A tryptophan on a helix, surrounded by isoleucines and with charged residues close by, is the landmark of this site on a PadR family transcriptional regulator from Nitrososphaerota. The sequence used here may be just one domain of that protein.

The target: MSESAINAPKGLLRLIILDTASKNPVSGAEISKHIKLISNSMWIPSPGSIYPILNNLQKSECLTEIYSTDSNQKKYGATSKGKSILAIEKEKLEKDWISNIYYIKIMSELLNITQDELLKIIKLHLQK

The starting design, a 63-residue minibinder: MNLEDFSFDELAIAVYLVIVINERNRKLGKSEEETKRDIEEAARIAKKYGIDAEEVVKAVLSQ

This is the structural model for those sequences.
């Protein structure tokens, strides 16, 4: 059992793929590298997670193949439909994101994290 | 403005919005100005759902 993958919501990987492909043509390998970077290596999606989503998004006409090479790396770009669906899904993600704020407040109260401790966390992360 | 003047709820929101976006954007190589805009946009989105974080975010970003 791999320890390198965390249990991320399935909808989040799909949205990252759509968002990345909406900016520049992207391969599955590039998506995995992007996620590894932004997650500080806590999340490294496997091909088994990425390819089914790419195939589903292509079949639903949200992605299209932009560049094909003999390098075995297909690149995908978001279609107009894909960009429209991304905007809709971002609204749903906003609700989940807001819920996470409330979960942080609840967990902080359960852990007896004080206002002074929150201030210290903020100051530590803002030190350049 | 003193960060101590904000409520626990406001500071908790600031931790989530400011620290998460700042760390991610730093790894992506985004500029400090683009990161400030991203954090401020996140605060505007939160206000859409009744969470008023704009003042605490501005106070944190001005440190």
């Amino acid at each position: 059992m791999s320890e390198s993958a965390i249990n991320a919501p399935k909808g989040l990987l799909r949205l990252i793929i759509l968002d990345t492909a909406s900016k520049n043509p992207v391969s599955g390998a590039e998506i995995s590298k992007h996620i590894k970077l932004i997650s500080n290596s806590m999340w490294i999606p496997s091909p088994g997670s990425i390819y089914p989503i790419l195939n589903n998004l292509q079949k639903s006409e949200c992605l299209t193949e932009i560049y094909s090479t003999d390098s075995n790396q297909k690149k995908y770009g978001a279609t107009s439909k894909g960009k429209s669906i991304l905007a809709i899904e971002k609204e749903k993600l906003e609700k989940d994101w807001i819920s996470n704020i409330y979960y942080i407040k609840i967990m902080s109260e359960l852990l007896n994290i004080t206002q002074d401790e929150l201030l210290k966390i903020i100051k530590l992360h803002l030190q350049k | 403005m003193n960060l101590e003047d904000f409520s626990f709820d406001e500071l908790a929101i600031a931790v989530y919005l400011v620290i998460v976006i700042n760390e991610r954007n730093r790894k992506l190589g985004k500029s400090e100005e683009e990161t400030k805009r991203d954090i401020e946009e996140a605060a505007r989105i939160a206000k859409k759902y009744g969470i008023d974080a704009e003042e605490v975010v501005k106070a944190v970003l001005s440190q």

All the structures and effects below came from structure prediction, so real binding may differ.

In the starting model, the binder's first helix lay along a hydrophobic strip running from that tryptophan, W97, through the target's I101 and L118 to I122. Its second helix covered the target's W97 and I98 and reached E94. Each mutant was built on the best design so far, the current lead, and every swap was in the binder.

The first mutant was Y49F, and the prediction was weaker binding than the starting design. Y49, on the second helix, had rested against the target's E94 and I98 and hydrogen-bonded to E94. Phenylalanine keeps the ring but lacks the hydroxyl, so losing that bond is a plausible cause, although the mutant had no reliable pose to confirm it.

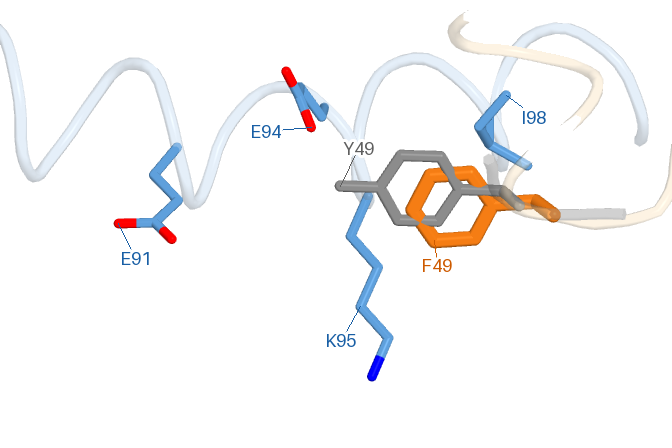
Y49F near the target's E91, E94, K95 and I98, with the old side chain in gray, the new one in orange and target residues in blue. Here and below, any dashes link polar atoms that lie close in one sampled model; the text follows the consensus of the predictions, so the two can differ.

With F8Q, I13L and V15Y together, predicted recognition of the target was poorer. On the first helix, F8 had nestled among the target's S108, I113, T114, Q115 and L118, while I13 touched I101 and V15 met I121 and I122. Glutamine gives up a broad hydrophobic face, and tyrosine needs much more room than valine. Either could have hurt, but the model could not place this mutant with confidence.

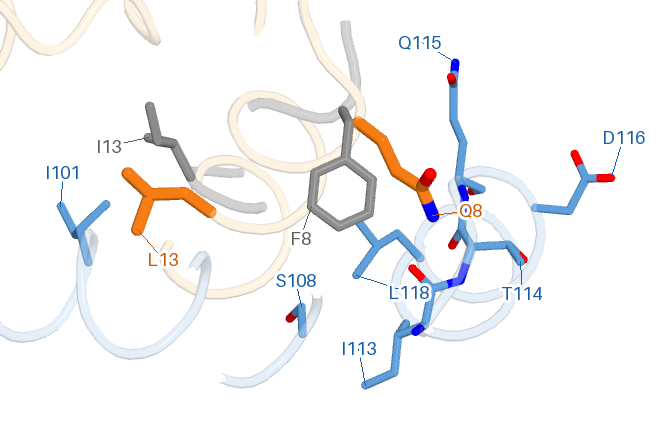
F8Q and I13L overlaid on the earlier design's pose, near the target's I101, S108, I113, Q115 and L118.

Pairing D9Q with L17F brought a predicted loss of binding. D9 had formed a salt bridge with the target's K105, despite sitting near the negative E109, and L17 had leaned on W97. A neutral glutamine would remove the repulsion but also the bridge, while phenylalanine might crowd the tryptophan. The resulting pose was too uncertain to say.

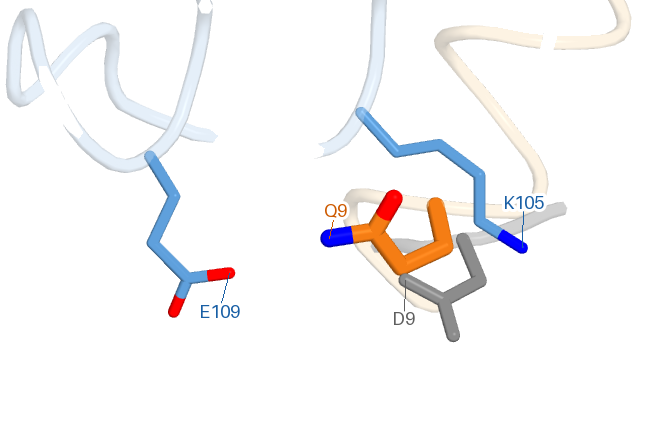
D9Q beside the target's K105 and E109.

For V15T with E23Q, computed affinity fell below that of the current lead. Threonine is shaped much like valine, but would bring a hydroxyl up against the target's oily I121 and I122. That looks like a poor trade, though E23, which lay against the target's H125, lost its charge at the same time. No dependable pose emerged.

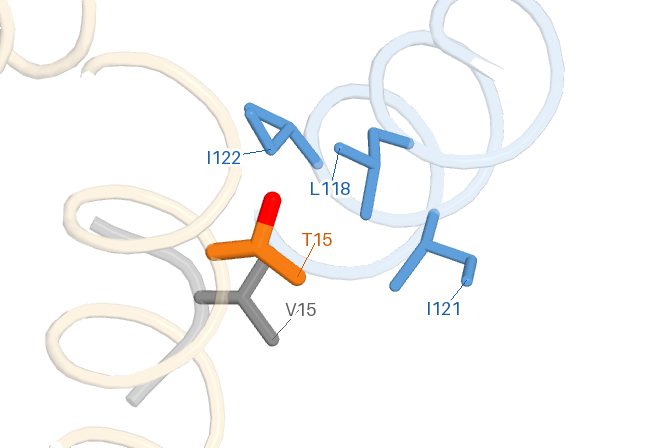
V15T facing the target's L118, I121 and I122.

Predicted binding by the E23D and A46F mutant surpassed that of the current lead. A46, on the second helix, had only grazed the target's W97 and I98, whereas F46 pressed against both and reached I101. The shorter D23 lost its steady contact with H125. Elsewhere, the binder's Y16 gained hydrogen bonds to the target's N100 and the W97 backbone, and its I51 eased off I98 and I101. Filling a hydrophobic gap with a ring is the likeliest explanation, though A46F was never tried alone. Both swaps were carried forward.

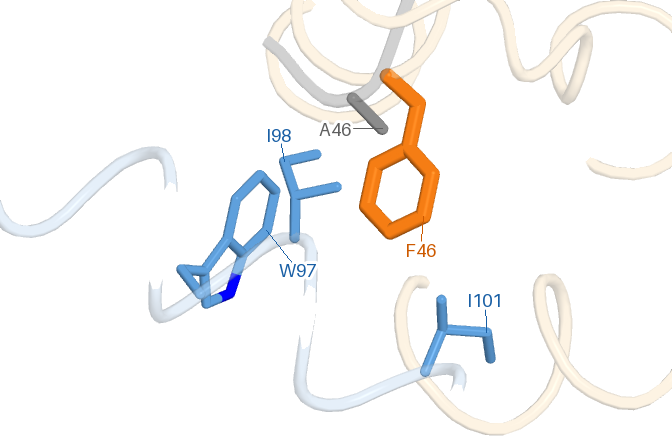
A46F against the target's W97, I98 and I101.

Next came F8Y on its own, and the model called for weaker binding than the current lead. The swap added a hydroxyl to the ring lying between the target's S108, I113, Q115 and L118. A partly buried hydroxyl generally needs a partner, but without a trustworthy pose, the contacts could not explain this result.

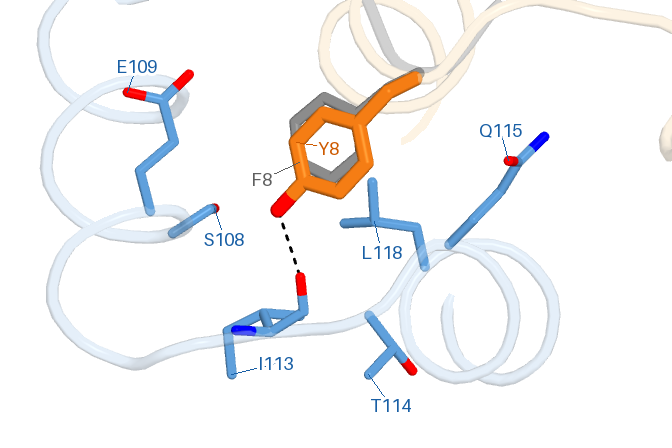
F8Y among the target's S108, E109, I113, T114, Q115 and L118.

In the mutant combining A42M, F46W and Q63F, modelled recognition was worse. A42 and F46 had both sat against the target's W97, and Q63, at the binder's tail, against L126. Enlarging two neighbors on the same helix face may have overfilled the space around W97, although the mutant's placement was uncertain.

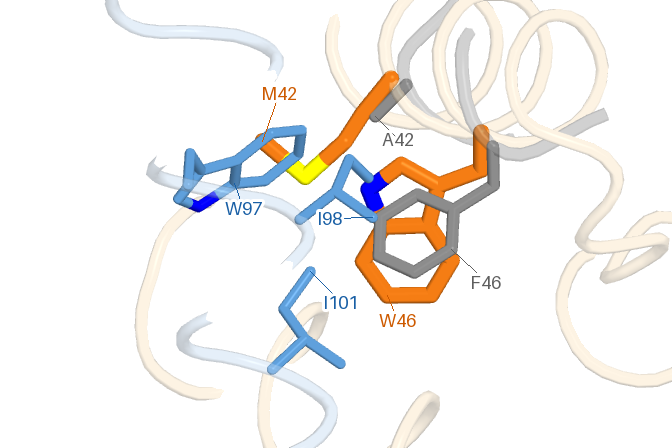
F46W and A42M beside the target's W97, I98 and I101.

The predicted result of L11W, N22M and L28K was a large loss of binding. L11 had been tucked among the target's Q115, L118, L119 and I122, N22 had touched H125, and L28 had covered I38. Tryptophan may be too big for the leucine's niche, and lysine is a poorer match for an isoleucine surface. The model found no convincing pose.

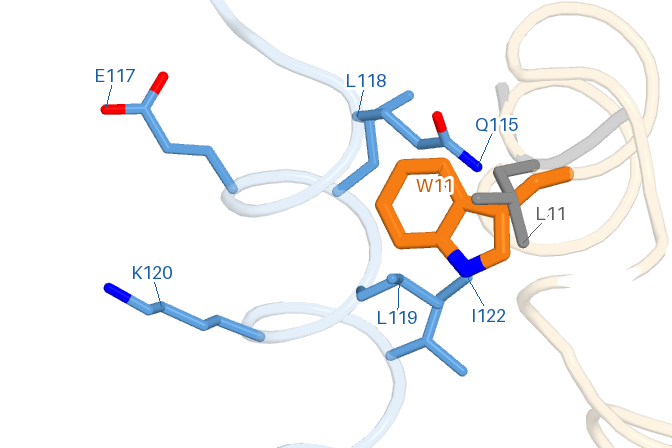
L11W overlaid on the earlier design's pose, near the target's Q115, L118, L119 and I122.

After K48E, Y49Q and I51D, predicted affinity was far below the current lead's. K48 had made a salt bridge to the target's E94, Y49 had hydrogen-bonded to E94 while lying against K95 and I98, and I51 had skimmed I98, I101 and Y102. The swaps removed a ring and put negative charges near a glutamate and a hydrophobic patch. Repulsion and poorer packing are reasonable suspects, with no firm pose to check them against.

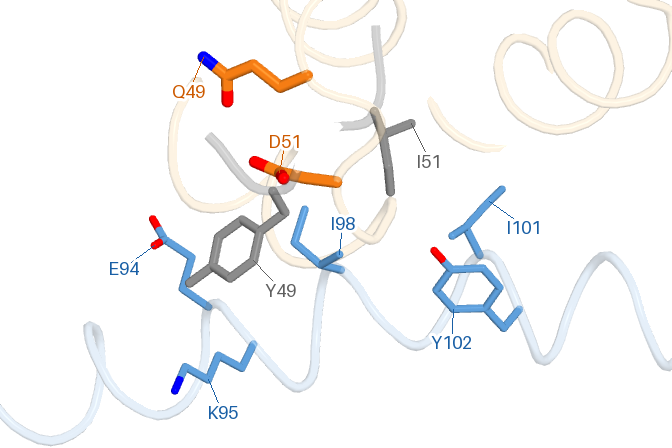
Y49Q and I51D overlaid on the earlier design's pose, near the target's E94, K95, I98, I101 and Y102.

With L3W, F8Y and A12V, computed binding exceeded that of the current lead. L3, in the opening loop, had hardly reached the target's L119, I122 and L126, but W3 lay across them. V12 settled against I104 and K105 where alanine had made only light contact, and Y8 hydrogen-bonded to the I113 backbone while losing touch with T114. The binder's A14 gained contact with the target's I122, and its V18 with H125 and L126. In exchange, the binder's I13 and L17 drew back from I101 and W97, and Y16 lost its bond to N100.

All three swaps were kept. Since F8Y alone had scored as a setback, the added hydrophobic bulk at positions 3 and 12 probably either outweighed its cost or seated the tyrosine differently.

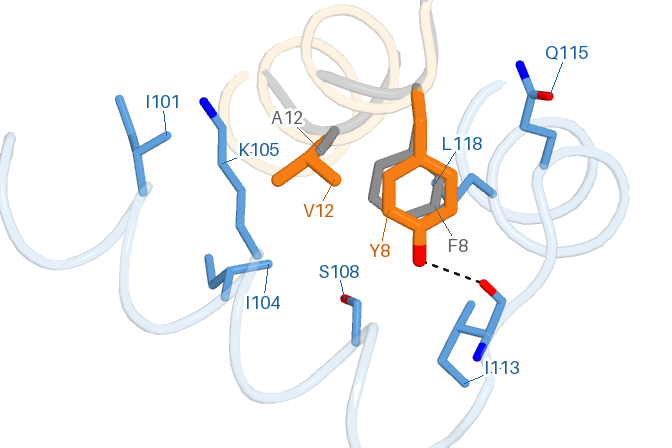
F8Y and A12V near the target's I104, K105, S108, I113, Q115 and L118.

The mutant carrying I13R, E32Q and I45F was predicted to bind much more weakly than the current lead. I45 had fitted against the target's E94, W97 and I98, I13 now only brushed I101, and E32 had no stable contact. A rigid ring at 45 or a charge near I101 could have disturbed the fit, but the pose was unresolved.

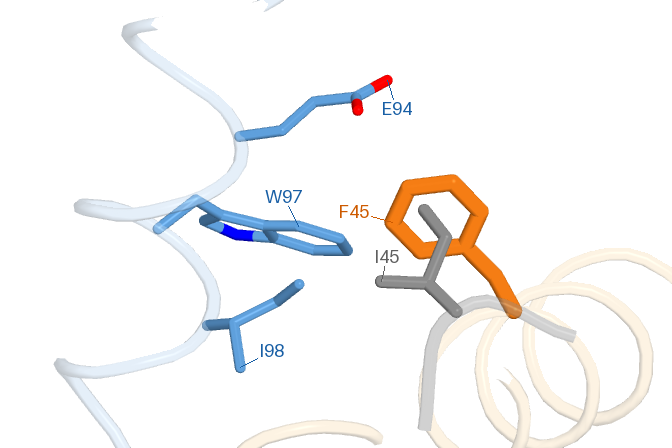
I45F beside the target's E94, W97 and I98.

In the Y16V and I51V mutant, predicted recognition was better. Y16 had hydrogen-bonded to the target's W97 and spread over W97, N100, I101 and I104, while V16 simply touched I101. V51 kept the contact with I98 that I51 had by then regained. The binder's V12 also lost contact with I104, D23 lost a renewed contact with H125, and R26 lost a hydrogen bond to that histidine's backbone. These losses do not explain a gain, though smaller side chains may have let the helices sit more comfortably. Both swaps joined the lead.

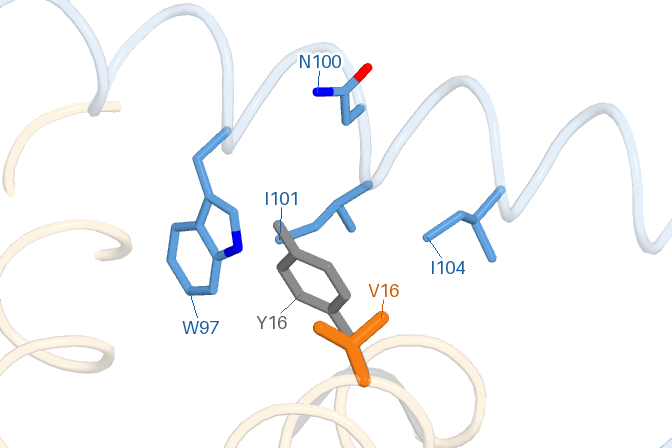
Y16V near the target's W97, N100, I101 and I104.

Combining V12A, F46R and Y49R led to a steep drop in predicted binding. V12 had rested on the target's K105, F46 on W97, I98 and I101, and Y49 on E94, K95 and I98. Arginine might pair with E94, but exchanging both rings for charges would leave I98 poorly covered, and alanine offers K105 less surface. This remains an inference, as no reliable pose was found.

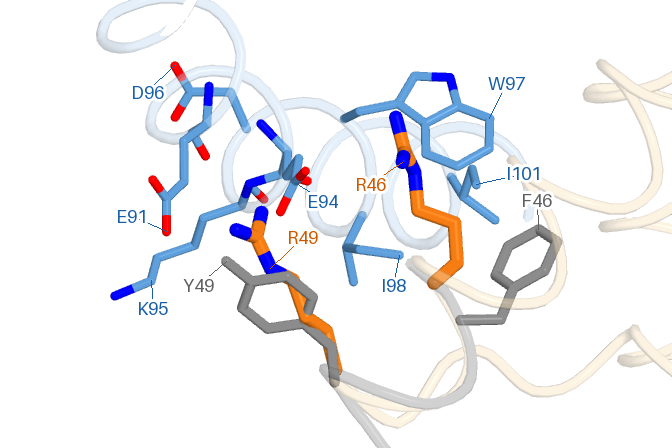
Y49R and F46R overlaid on the earlier design's pose, near the target's E94, K95, W97, I98 and I101.

For L11F, L28F and A42G, modelled affinity was sharply reduced. The leucines had met the target around L118 and at I38, respectively, and A42 had touched W97. Phenylalanine preserves hydrophobicity but changes shape, while glycine removes a methyl group and tends to loosen a helix. Any of these could have contributed, and the binder's position was unclear.

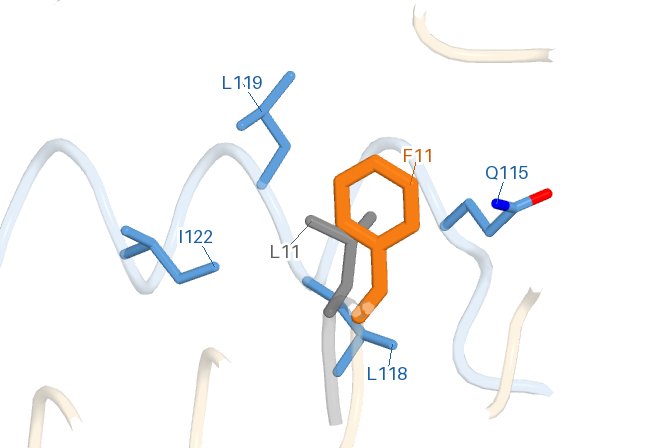
L11F among the target's Q115, L118, L119 and I122.

Predicted binding by the L11W, V16W and I45Y mutant trailed the current lead by a wide margin, again without a dependable pose. Large rings replaced aliphatic side chains facing the target's L118, I101 and W97, respectively. Every mutant with an aromatic at 11 or 45 had fared badly, which suggests limited room there, though those swaps always had company.

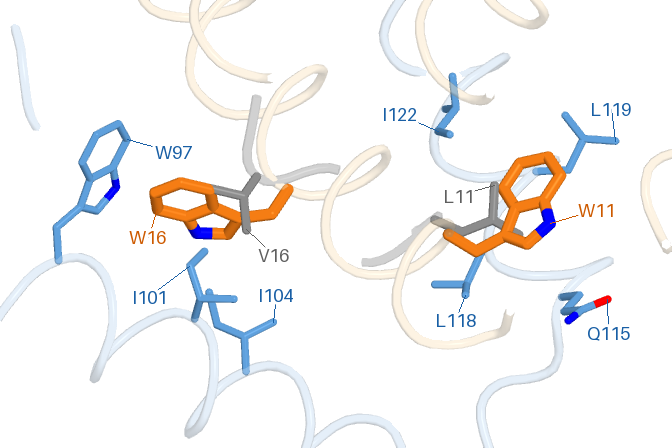
L11W and V16W along the target's W97, I101, I104, L118, L119 and I122.

V15A with K48R was also called a much weaker binder, and this time the model gave a readable pose. V15 had met the target's L118, I121 and I122, but A15 reached only I122. K48 had formed salt bridges with E91 and E94, whereas R48 kept only E94. The binder's W3 slipped off I122 and L126, and Y8 off Q115. New contacts from the binder's Y8, V12 and V16 to K105, L118 and I104, respectively, apparently could not compensate. Even these modest swaps seemed to shift the whole first helix.

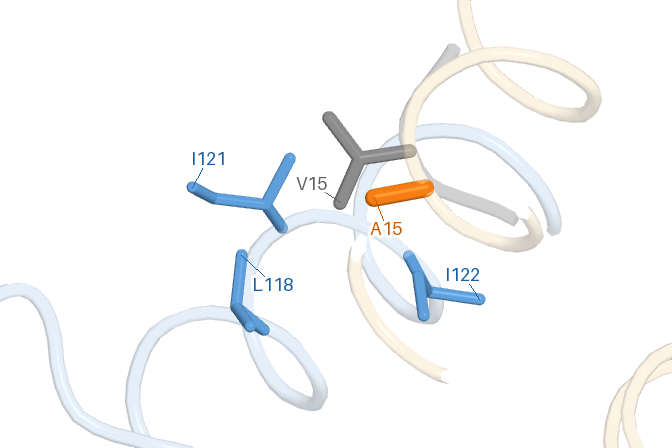
V15A facing the target's L118, I121 and I122.

With W3F, R26K and E40K, predicted recognition was far poorer. Only W3 had been in steady contact with the target, spanning L119, I122 and L126, so a smaller ring covering less of that patch is the natural suspect. The pose was uncertain, however, and the charge reversal at 40 could have affected the binder's own fold.

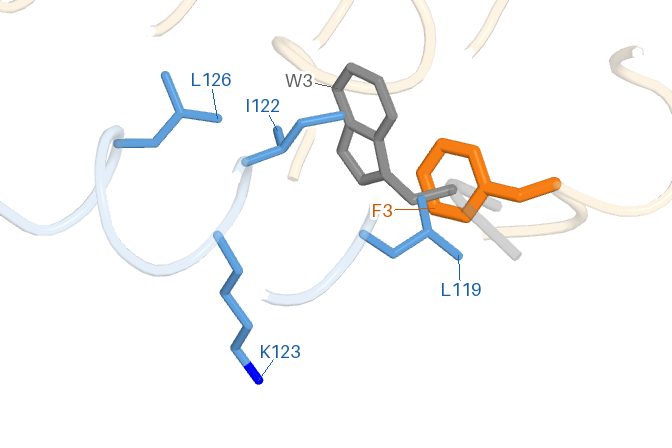
W3F near the target's L119, I122, K123 and L126.

The single swap A14Q produced a large loss of computed binding. A14 had sat directly against the target's I122. Although the mutant could not be confidently positioned, the simplest reading is that this spot had little room for a longer, polar side chain.

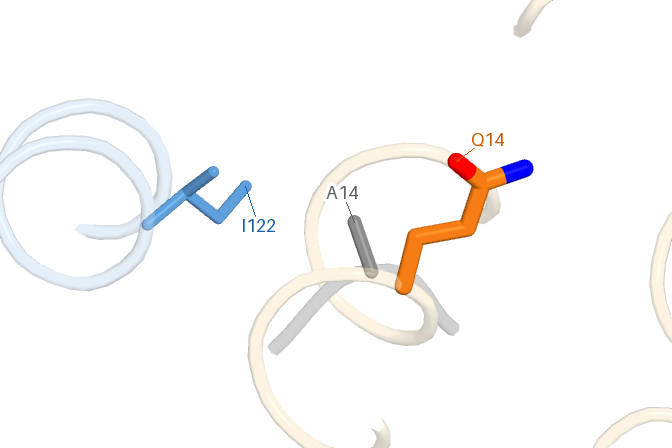
A14Q overlaid on the earlier design's pose, beside the target's I122.

With V20G, predicted affinity improved over the current lead. Neither the valine nor the glycine, both within the first helix, made steady contact with the target, so the contacts offer no explanation. An indirect effect on the binder's shape is possible. The swap was kept.

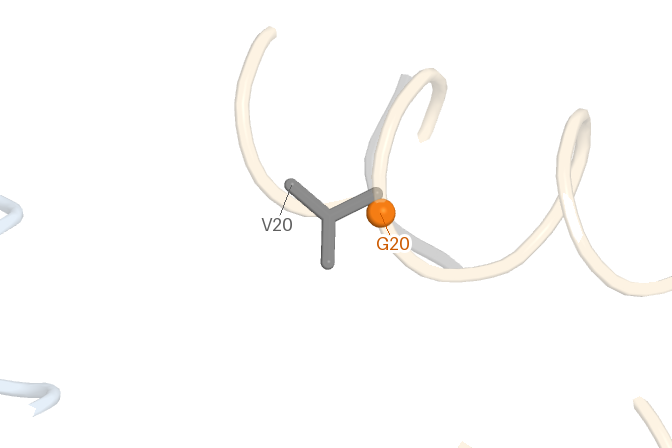
V20G, with no target residue close enough to be drawn.

That mutant was the best design overall, with a confidently modelled interface and far better predicted binding than the start. It carried L3W, F8Y, A12V, Y16V, V20G, E23D, A46F and I51V.

The final sequence: MNWEDFSYDELVIAVVLVIGINDRNRKLGKSEEETKRDIEEAARIFKKYGVDAEEVVKAVLSQ

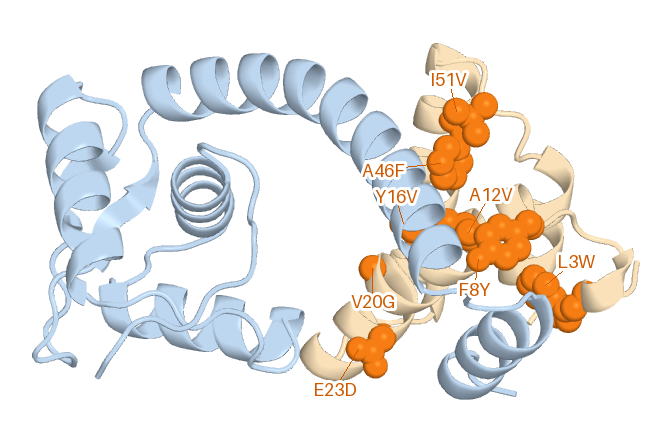
The final complex, with the target in pale blue, the binder in pale orange and side chains that differ from the start as orange spheres.

For this target, the predictions favor well-fitted hydrophobic cover on two patches. Over the target's L118, L119, I121, I122 and L126, they favor a broad tryptophan at binder position 3, leucine at 11, a small alanine at 14 and valine at 15. Over the target's W97, I98 and I101, they favor phenylalanine at 46, flanked by alanine at 42, isoleucine at 45 and tyrosine at 49, with compact valines at 16 and 51. Between the patches sit the binder's V12 and an aromatic at 8, where tyrosine was favored only alongside other swaps.

At the edges, the models favor complementary charges: the binder's D9 with the target's K105, and its K48 with E91 and E94. They argue against rings at 11 or 45, a long polar side chain at 14, departures from valine at 15, removing the hydroxyl at 49, and charges on the hydrophobic patches. Most of these preferences came from combined swaps, so they are less certain than the results for Y49F and A14Q. Overall, added bulk tended to be favored where a side chain had barely reached the target, and disfavored where it already fitted closely.